# Nanobody variants against an Xcc1710-like domain-containing protein

Target, a bacterial Xcc1710-like domain-containing protein: MRFTLEGDANRYLITRYGPGWINVNEREFHQSLLVSPEKIIADWPPQSLADCTESHFAAIAVLEPEIVLLGTGTRQQFPHPRLLRPLISQGIGVETMDTAAACRTYNIVMLENRRVVAALMMIGA

Starting nanobody binder, numbered sequentially along its chain: QLQLVESGGGLVQAGGSMRLSCAASRNITNYIMGWHRQAPGKQRELVAKIFEEFFYYADSVKGRFTISRDNTKNTVYLQMNSLKVEDTAVYYCAAYDIKRMETYWGQGTQVTVSS

The predicted pose of the binder on its target:
């Protein structure tokens, strides 16, 4: 199969994941992170949805994504709409799902050359 | 009401450097601060944004411009290096209030790059 994978050198892909860890390319992470095609932010503070504030999402808005994929850990959880205001008010789409689904969806959206940020909380052990 | 005042614009030769400043009338910690520019006959475009340790640069200025902030002085800066004639524009400081979902604008400062 020939497609964009070989043409996407220097872009970050989520290659593997499991309880308590996510691999981006060849690096393993153990805490919540933001992944985009151009950068990884390894110290995104909230470890669970309960930890989130509007400022955590305002930080994501600075990156100018078209869409944010919010991985809420083992199960999909729904953030209070107020938390998402910094994204929604700027026309940024938000899709909430469990973290495993967010990892898979990120790779698809990234390969379609869309400006995406995956905001990922770890899957529980 | 937040007020923003830009300074540091003027005339500069291509290849030169210039630093713009934006002084805010109060604490800017909880604002997304940014620089936009508008060239004659064109729409205003985003140049750079900063909030906490997060930043963004437009592709046309990446590697040449650096946004920074000094919260103790309530000031945001735009360091512009390797300037091109295409960078000629009025540069505006912007502050996005996260809580009110409103943008406050400065009056702008002219930057003219001559060849």
């Amino acid at each position: 199969m020939r497609f964009t994978l070989e043409g996407d050198a220097n872009r970050y892909l989520i290659t593997r994941y499991g309880p308590g860890w996510i691999n981006v390319n060849e690096r393993e992470f153990h805490q919540s992170l933001l992944v985009s095609p151009e950068k990884i932010i390894a110290d995104w503070p909230p470890q669970s949805l309960a930890d989130c504030t509007e400022s955590h999402f305002a930080a994501i808005a600075v990156l100018e994504p078209e869409i944010v994929l919010l991985g809420t850990g083992t199960r999909q959880q729904f953030p209070h709409p107020r938390l998402l205001r910094p994204l929604i008010s700027q026309g940024i789409g938000v899709e909430t799902m469990d973290t495993a689904a967010a990892c898979r969806t990120y790779n698809i959206v990234m390969l379609e050359n869309r400006r995406v940020v995956a905001a990922l909380m770890m899957i529980g052990a | 009401q937040l007020q923003l005042v830009e300074s540091g614009g003027g005339l500069v030769q291509a290849g030169g450097s210039m630093r713009l400043s934006c002084a805010a009338s109060r604490n800017i910690t909880n604002y997304i601060m940014g620089w936009h520019r508008q060239a004659p006959g064109k729409q205003r475009e985003l140049v750079a944004k900063i909030f906490e340790e997060f930043f963004y640069y437009a592709d046309s200025v990446k590697g040449r411009f650096t946004i920074s902030r000094d919260n103790t002085k309530n000031t945001v800066y735009l360091q512009m290096n390797s300037l091109k004639v295409e960078d000629t524009a009025v540069y505006y400081c912007a502050a996005y209030d996260i809580k009110r979902m409103e943008t406050y604008w400065g009056q702008g400062t002219q930057v003219t790059v001559s060849s």

All structures and outcomes here are computational predictions, not measurements.

## CDR1 and CDR2 around target V62

Trial 1. What is the predicted binding verdict on the binder mutation I32->Y?

Result: Unfavorable, with much weaker predicted binding. In the starting binder, I32 of CDR1 rests against target A58 and V62, small nonpolar residues on a helix. With tyrosine there, the binder cannot be placed reliably. The larger ring probably lacks room, and I32 stays.

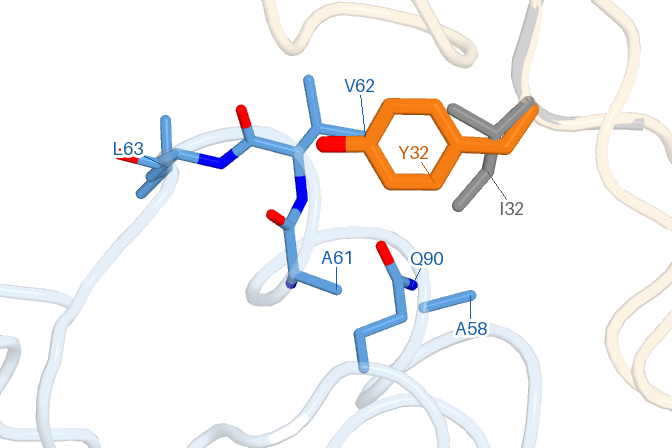
I32->Y overlaid on the earlier pose near target A58, A61 and V62, with the old side chain gray, the new one orange and target residues blue. In every panel, a dashed line is a polar contact in that particular model; some don't hold up in repeat predictions, and the text doesn't count them.

Trial 2. After F51->I and F54->I together, is the binder expected to attach better than before?

Result: No, it is expected to attach far less well. In CDR2, binder F51 lies against target S55, A58, A59 and V62, while binder F54 reaches target L34, I41, A59, V62 and L63. The variant has no dependable pose. Isoleucine is also hydrophobic, so ring shape or reach may matter, though the two losses cannot be separated. Neither mutation is kept.

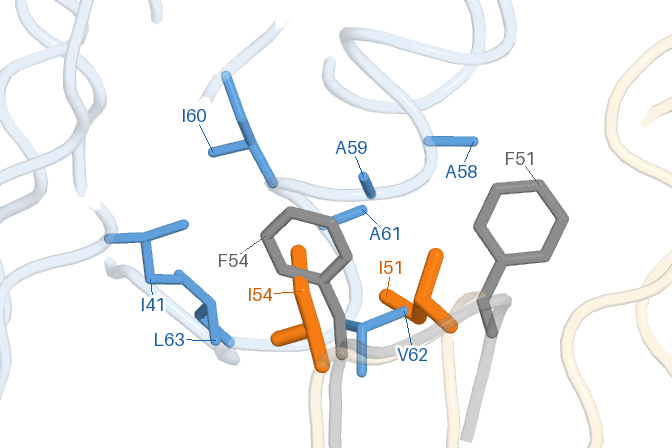
F51->I and F54->I overlaid on the earlier pose, with target I41, A58, A59 and V62.

Trial 3. Briefly, what does Y56->R do to predicted binding?

Result: It has no real effect. Binder Y56 in CDR2 touches target V62 and E64. Arginine stays against target E64, forms a salt bridge with it and hydrogen-bonds to the backbone of target L63. However, it sits near the like charge of target R115, and contact is lost between binder L46 and target E64 and between binder F51 and target V62. Gains and costs seem to cancel, and Y56 stays.

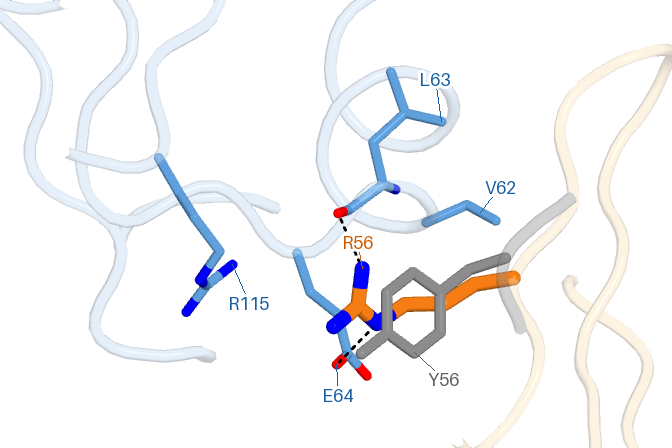
Y56->R with target V62, L63, E64 and R115.

Trial 4. Could F54->Y give the binder a tighter modelled hold on the target?

Result: Yes, the modelled hold is tighter. Binder Y54 keeps the ring's contacts with target I41, A59 and V62 and gives up those with L34 and L63. No new hydrogen bond appears, so the contacts do not explain the gain. A hydroxyl may simply suit a partly exposed edge of this hydrophobic patch. The variant becomes the best design so far.

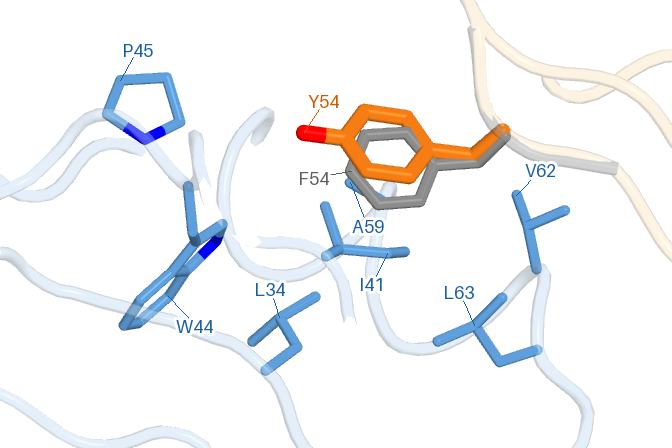
F54->Y with target L34, I41, A59, V62 and L63.

Trial 5. Is the K49->I variant predicted to bind more tightly than the best design so far?

Result: No, it is predicted to bind far less tightly. Binder K49 in CDR2 lies along target V62 and E64, forms a salt bridge with that glutamate and donates a hydrogen bond to the backbone of target A61. Isoleucine can make neither polar interaction, which plausibly explains why no convincing complex emerges. K49 is retained.

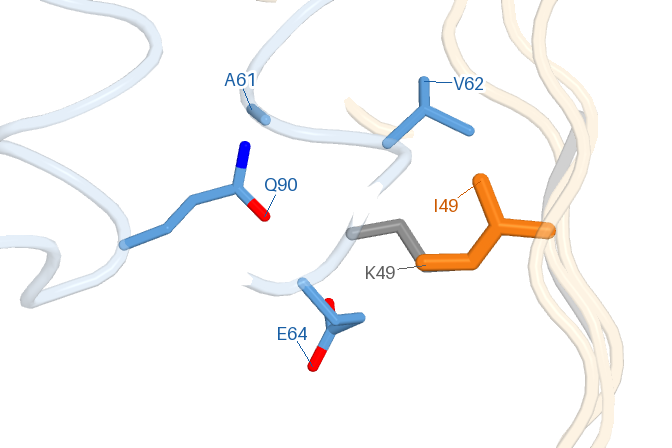
K49->I overlaid on the earlier pose, with target A61, V62, E64 and Q90.

Trial 6. In what direction, if any, does I32->W move computed binding?

Result: Sharply downward. In the best design so far, binder I32 touches target V62, whereas the tryptophan variant has no reliable placement. Tyrosine behaves the same way, which strengthens the inference that this spot is too cramped for an aromatic ring. The mutation is dropped.

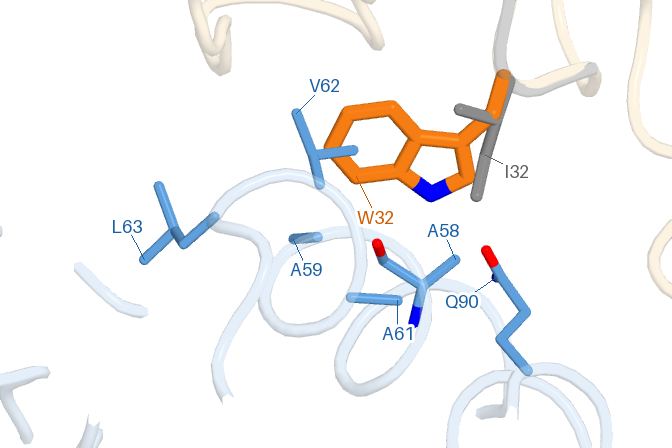
I32->W overlaid on the earlier pose, with target A58, A61, V62 and Q90.

## Around target E64 and R85

Trial 7. What is the predicted verdict on Y56->N?

Result: Unfavorable, with binding computed to be much weaker. The ring of binder Y56 covers target V62 and E64, and with asparagine the binder's position becomes uncertain. This short polar side chain probably cannot supply the broad contact with target E64 that tyrosine or arginine offers. Y56 remains.

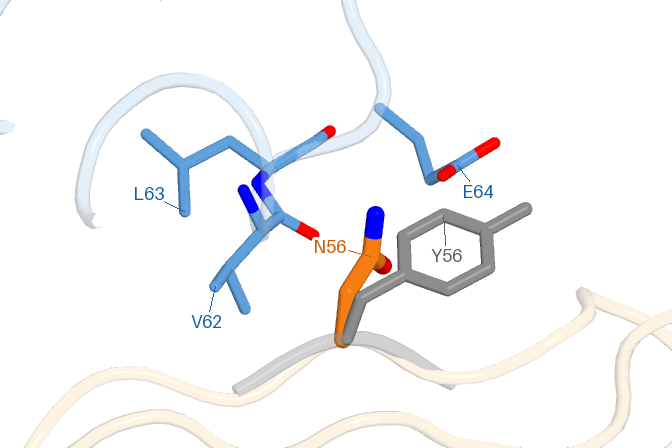
Y56->N overlaid on the earlier pose, with target V62, L63 and E64.

Trial 8. With both K49->L and M101->W, is the binder expected to attach better?

Result: No, its predicted attachment is far poorer. Leucine removes the charge that binder K49 pairs with target E64. In CDR3, tryptophan puts a rigid ring where the flexible binder M101 meets target R85 and S89. No trustworthy pose results. Trial 5 suggests that losing the lysine could be enough, so the effect of tryptophan itself is unknown. Both mutations are set aside.

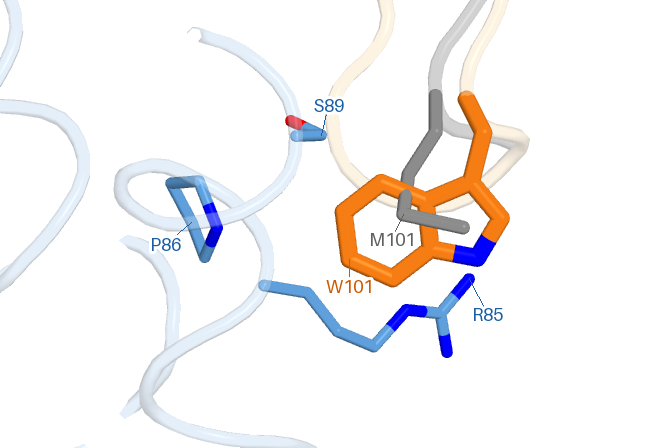
M101->W overlaid on the earlier pose, with target R85, P86 and S89.

Trial 9. In short, how does Y56->K affect modelled binding?

Result: It impairs it severely. Binder Y56 leans on target V62 and E64, but the lysine variant is too uncertain for its contacts to be read. Since arginine is tolerated here, positive charge alone appears insufficient. Tyrosine and arginine both carry a large, flat group, which lysine lacks and which may be what this position needs. Y56 stays.

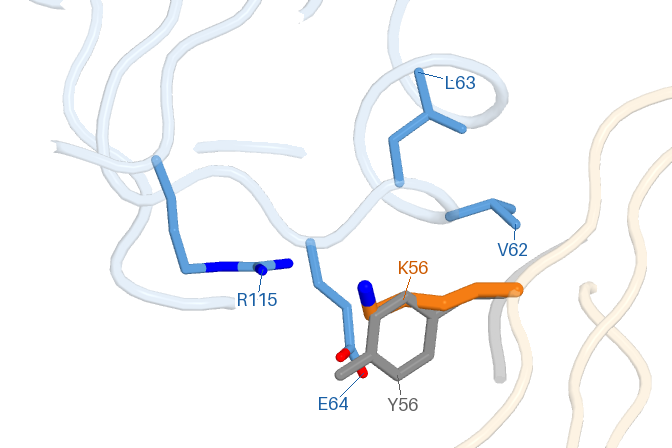
Y56->K with target V62, L63, E64 and R115.

## The target helix from S55 to V62 and its surroundings

Trial 10. Could F51->Y with M101->S tighten the binder's predicted hold?

Result: Yes, a tighter hold is predicted. Binder Y51 still lies against target A58, A59 and V62, and now hydrogen-bonds to target S55. Binder S101 keeps methionine's contact with target R85 but not with S89, and binder Y56 loses touch with target V62. Adding a hydrogen bond while keeping the ring is an attractive explanation, but neither mutation is tested alone. Both enter the best design so far.

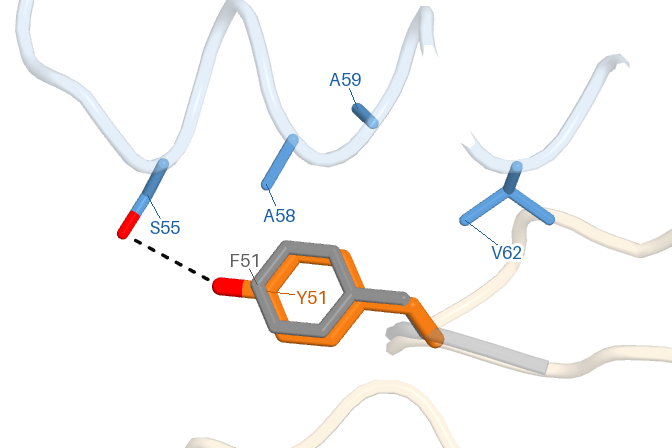
F51->Y with target S55, A58, A59 and V62.

Trial 11. Is the Y51->W variant computed to bind more tightly than the best design so far?

Result: No, it is computed to bind much less tightly. Binder W51 touches target S55 and A59, but tyrosine's hydrogen bond is gone, as is its contact with target A58 and V62. The fused rings apparently fit this helix less well than a single six-membered ring does. Y51 is kept.

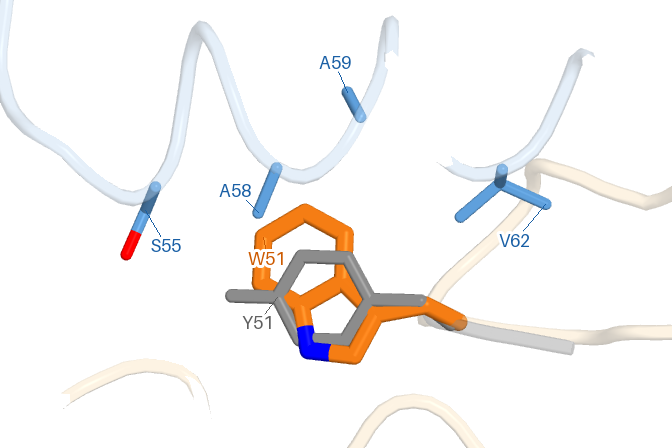
Y51->W with target S55, A58, A59 and V62.

Trial 12. Which way, if at all, do K49->S and S101->N move predicted binding?

Result: Steeply downward. Binder K49 at this stage contacts target V62, forms its salt bridge with target E64 and hydrogen-bonds to target Q90, while binder S101 touches target R85. The variant settles into no clear arrangement. Serine has neither the length nor the charge of lysine, a likely cause, although the asparagine may contribute. Neither is carried forward.

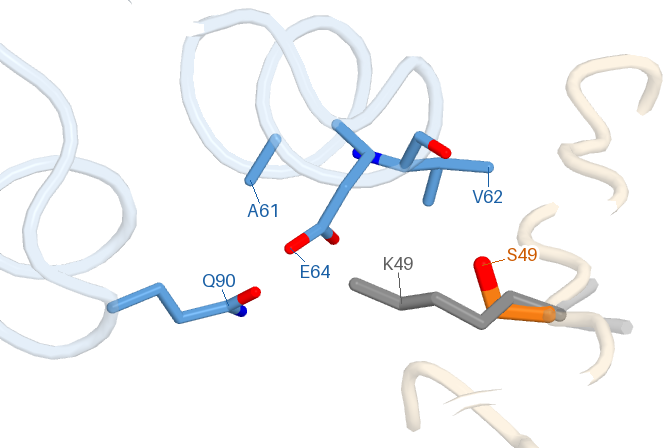
K49->S with target A61, V62, E64 and Q90.

Trial 13. What verdict do the predictions give on K49->L with Y51->L?

Result: Unfavorable, with far weaker binding expected. Leucine can reproduce neither the salt bridge from binder K49 to target E64 nor the hydrogen bond from binder Y51 to target S55, and the complex cannot be modelled with confidence. Hydrophobic bulk alone seems inadequate, though each mutation's share is unknown. Both are discarded.

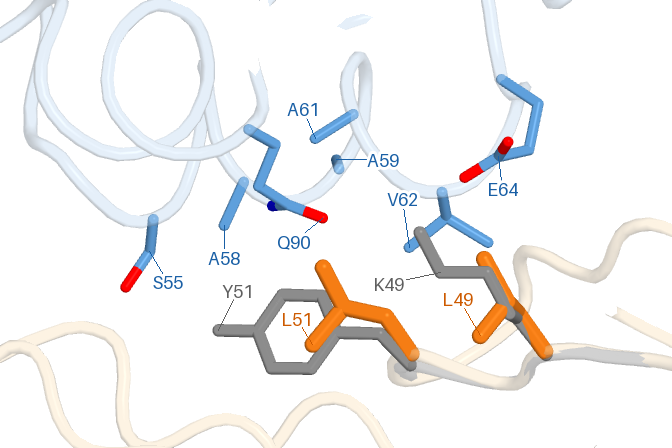
K49->L and Y51->L overlaid on the earlier pose, with target S55, A58, V62 and E64.

## CDR3, CDR1 and the target helices they face

Trial 14. After R100->T, is the binder predicted to attach better than before?

Result: Yes, it is predicted to attach better. Neither arginine nor threonine at binder position 100 makes a lasting contact with the target, so direct contacts do not explain this. Elsewhere, binder Y51 adds packing against target S55, binder E52 gains a hydrogen bond to that serine, and binder Y56 regains target V62. Binder K49 loses its hydrogen bond to target Q90. The mutation may act indirectly, through the shape or charge of CDR3. T100 joins the best design so far.

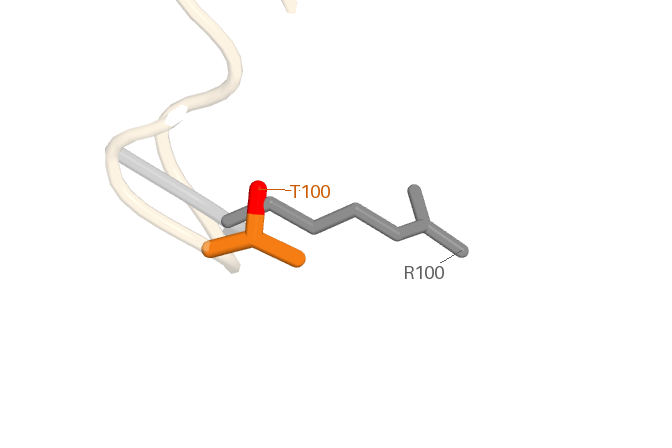
R100->T, with no target residue near enough to be drawn.

Trial 15. Briefly, what do Y96->S and K99->R do to computed binding?

Result: Together they have essentially no effect. Binder Y96 rests on target P86 and Q90 and hydrogen-bonds to target S89, whereas serine only grazes target Q90. Binder position 99 keeps its hydrogen bond to target R85, which uses the backbone and survives the side-chain swap. Binder S101 picks up a hydrogen bond to target S89, perhaps offsetting the lost tyrosine. The best design so far is unchanged.

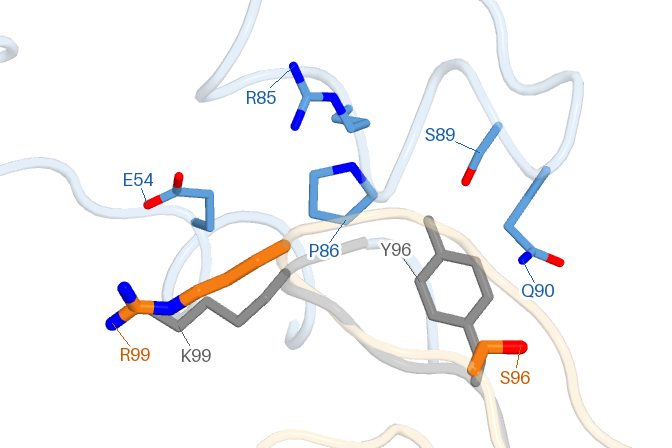
Y96->S and K99->R with target R85, P86, S89 and Q90.

Trial 16. In what direction, if any, does I32->L shift predicted binding?

Result: Far downward. Binder I32 touches target A58 and V62, while leucine touches target A61 and V62. This modest shift hardly accounts for so large a loss. Because the residues are isomers, shape is the likely cause: isoleucine branches next to the backbone, unlike leucine, tyrosine or tryptophan. I32 stays.

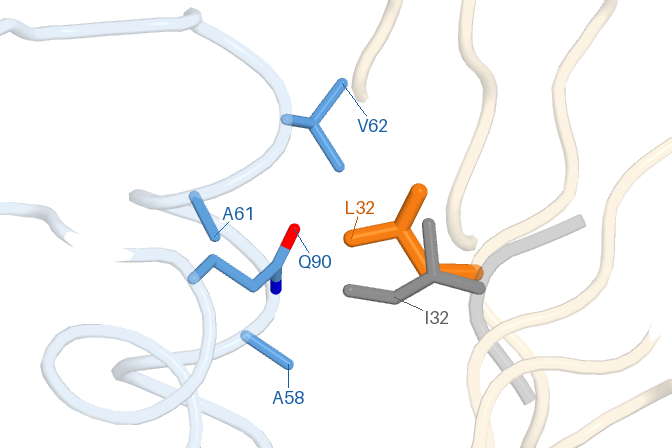
I32->L with target A58, A61, V62 and Q90.

## The whole interface

The best design overall comes from trial 14 and carries F51->Y, F54->Y, R100->T and M101->S. It is predicted to bind far better than the starting design, and its interface is modelled with confidence.

Its sequence: QLQLVESGGGLVQAGGSMRLSCAASRNITNYIMGWHRQAPGKQRELVAKIYEEYFYYADSVKGRFTISRDNTKNTVYLQMNSLKVEDTAVYYCAAYDIKTSETYWGQGTQVTVSS

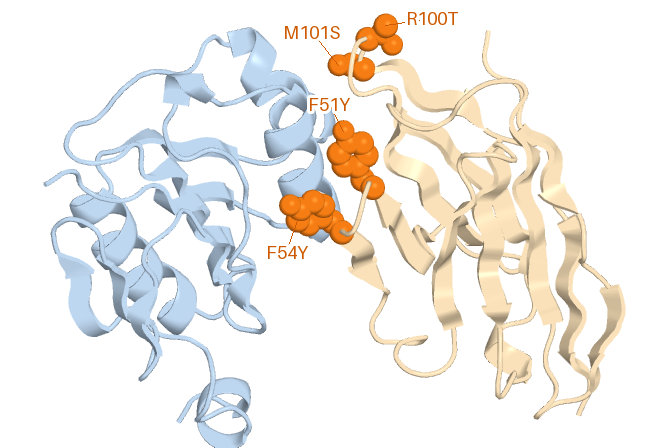
The final complex, with the target pale blue, the binder pale orange and side chains that differ from the start as orange spheres.

The predictions favor a binder that covers target A58, A59 and V62 with closely fitting side chains and makes polar contacts around that patch. They favor isoleucine at binder position 32 and tyrosine at 51 and 54, with binder Y51 and E52 hydrogen-bonding to target S55. Beside target E64, they favor lysine at binder position 49 for the salt bridge, and a large, flat group at binder position 56, either tyrosine or arginine.

CDR3 meets the target helix from R85 to Q90 and appears more forgiving. Threonine is preferred to arginine at binder position 100, while serine at 101 is supported only alongside F51->Y, and loss of binder Y96 is shown to be tolerated only alongside K99->R.

On the binder, the predictions argue against leucine or large aromatics at 32, uncharged replacements at 49, tryptophan at 51, isoleucine at 51 and 54 together, and asparagine or lysine at 56.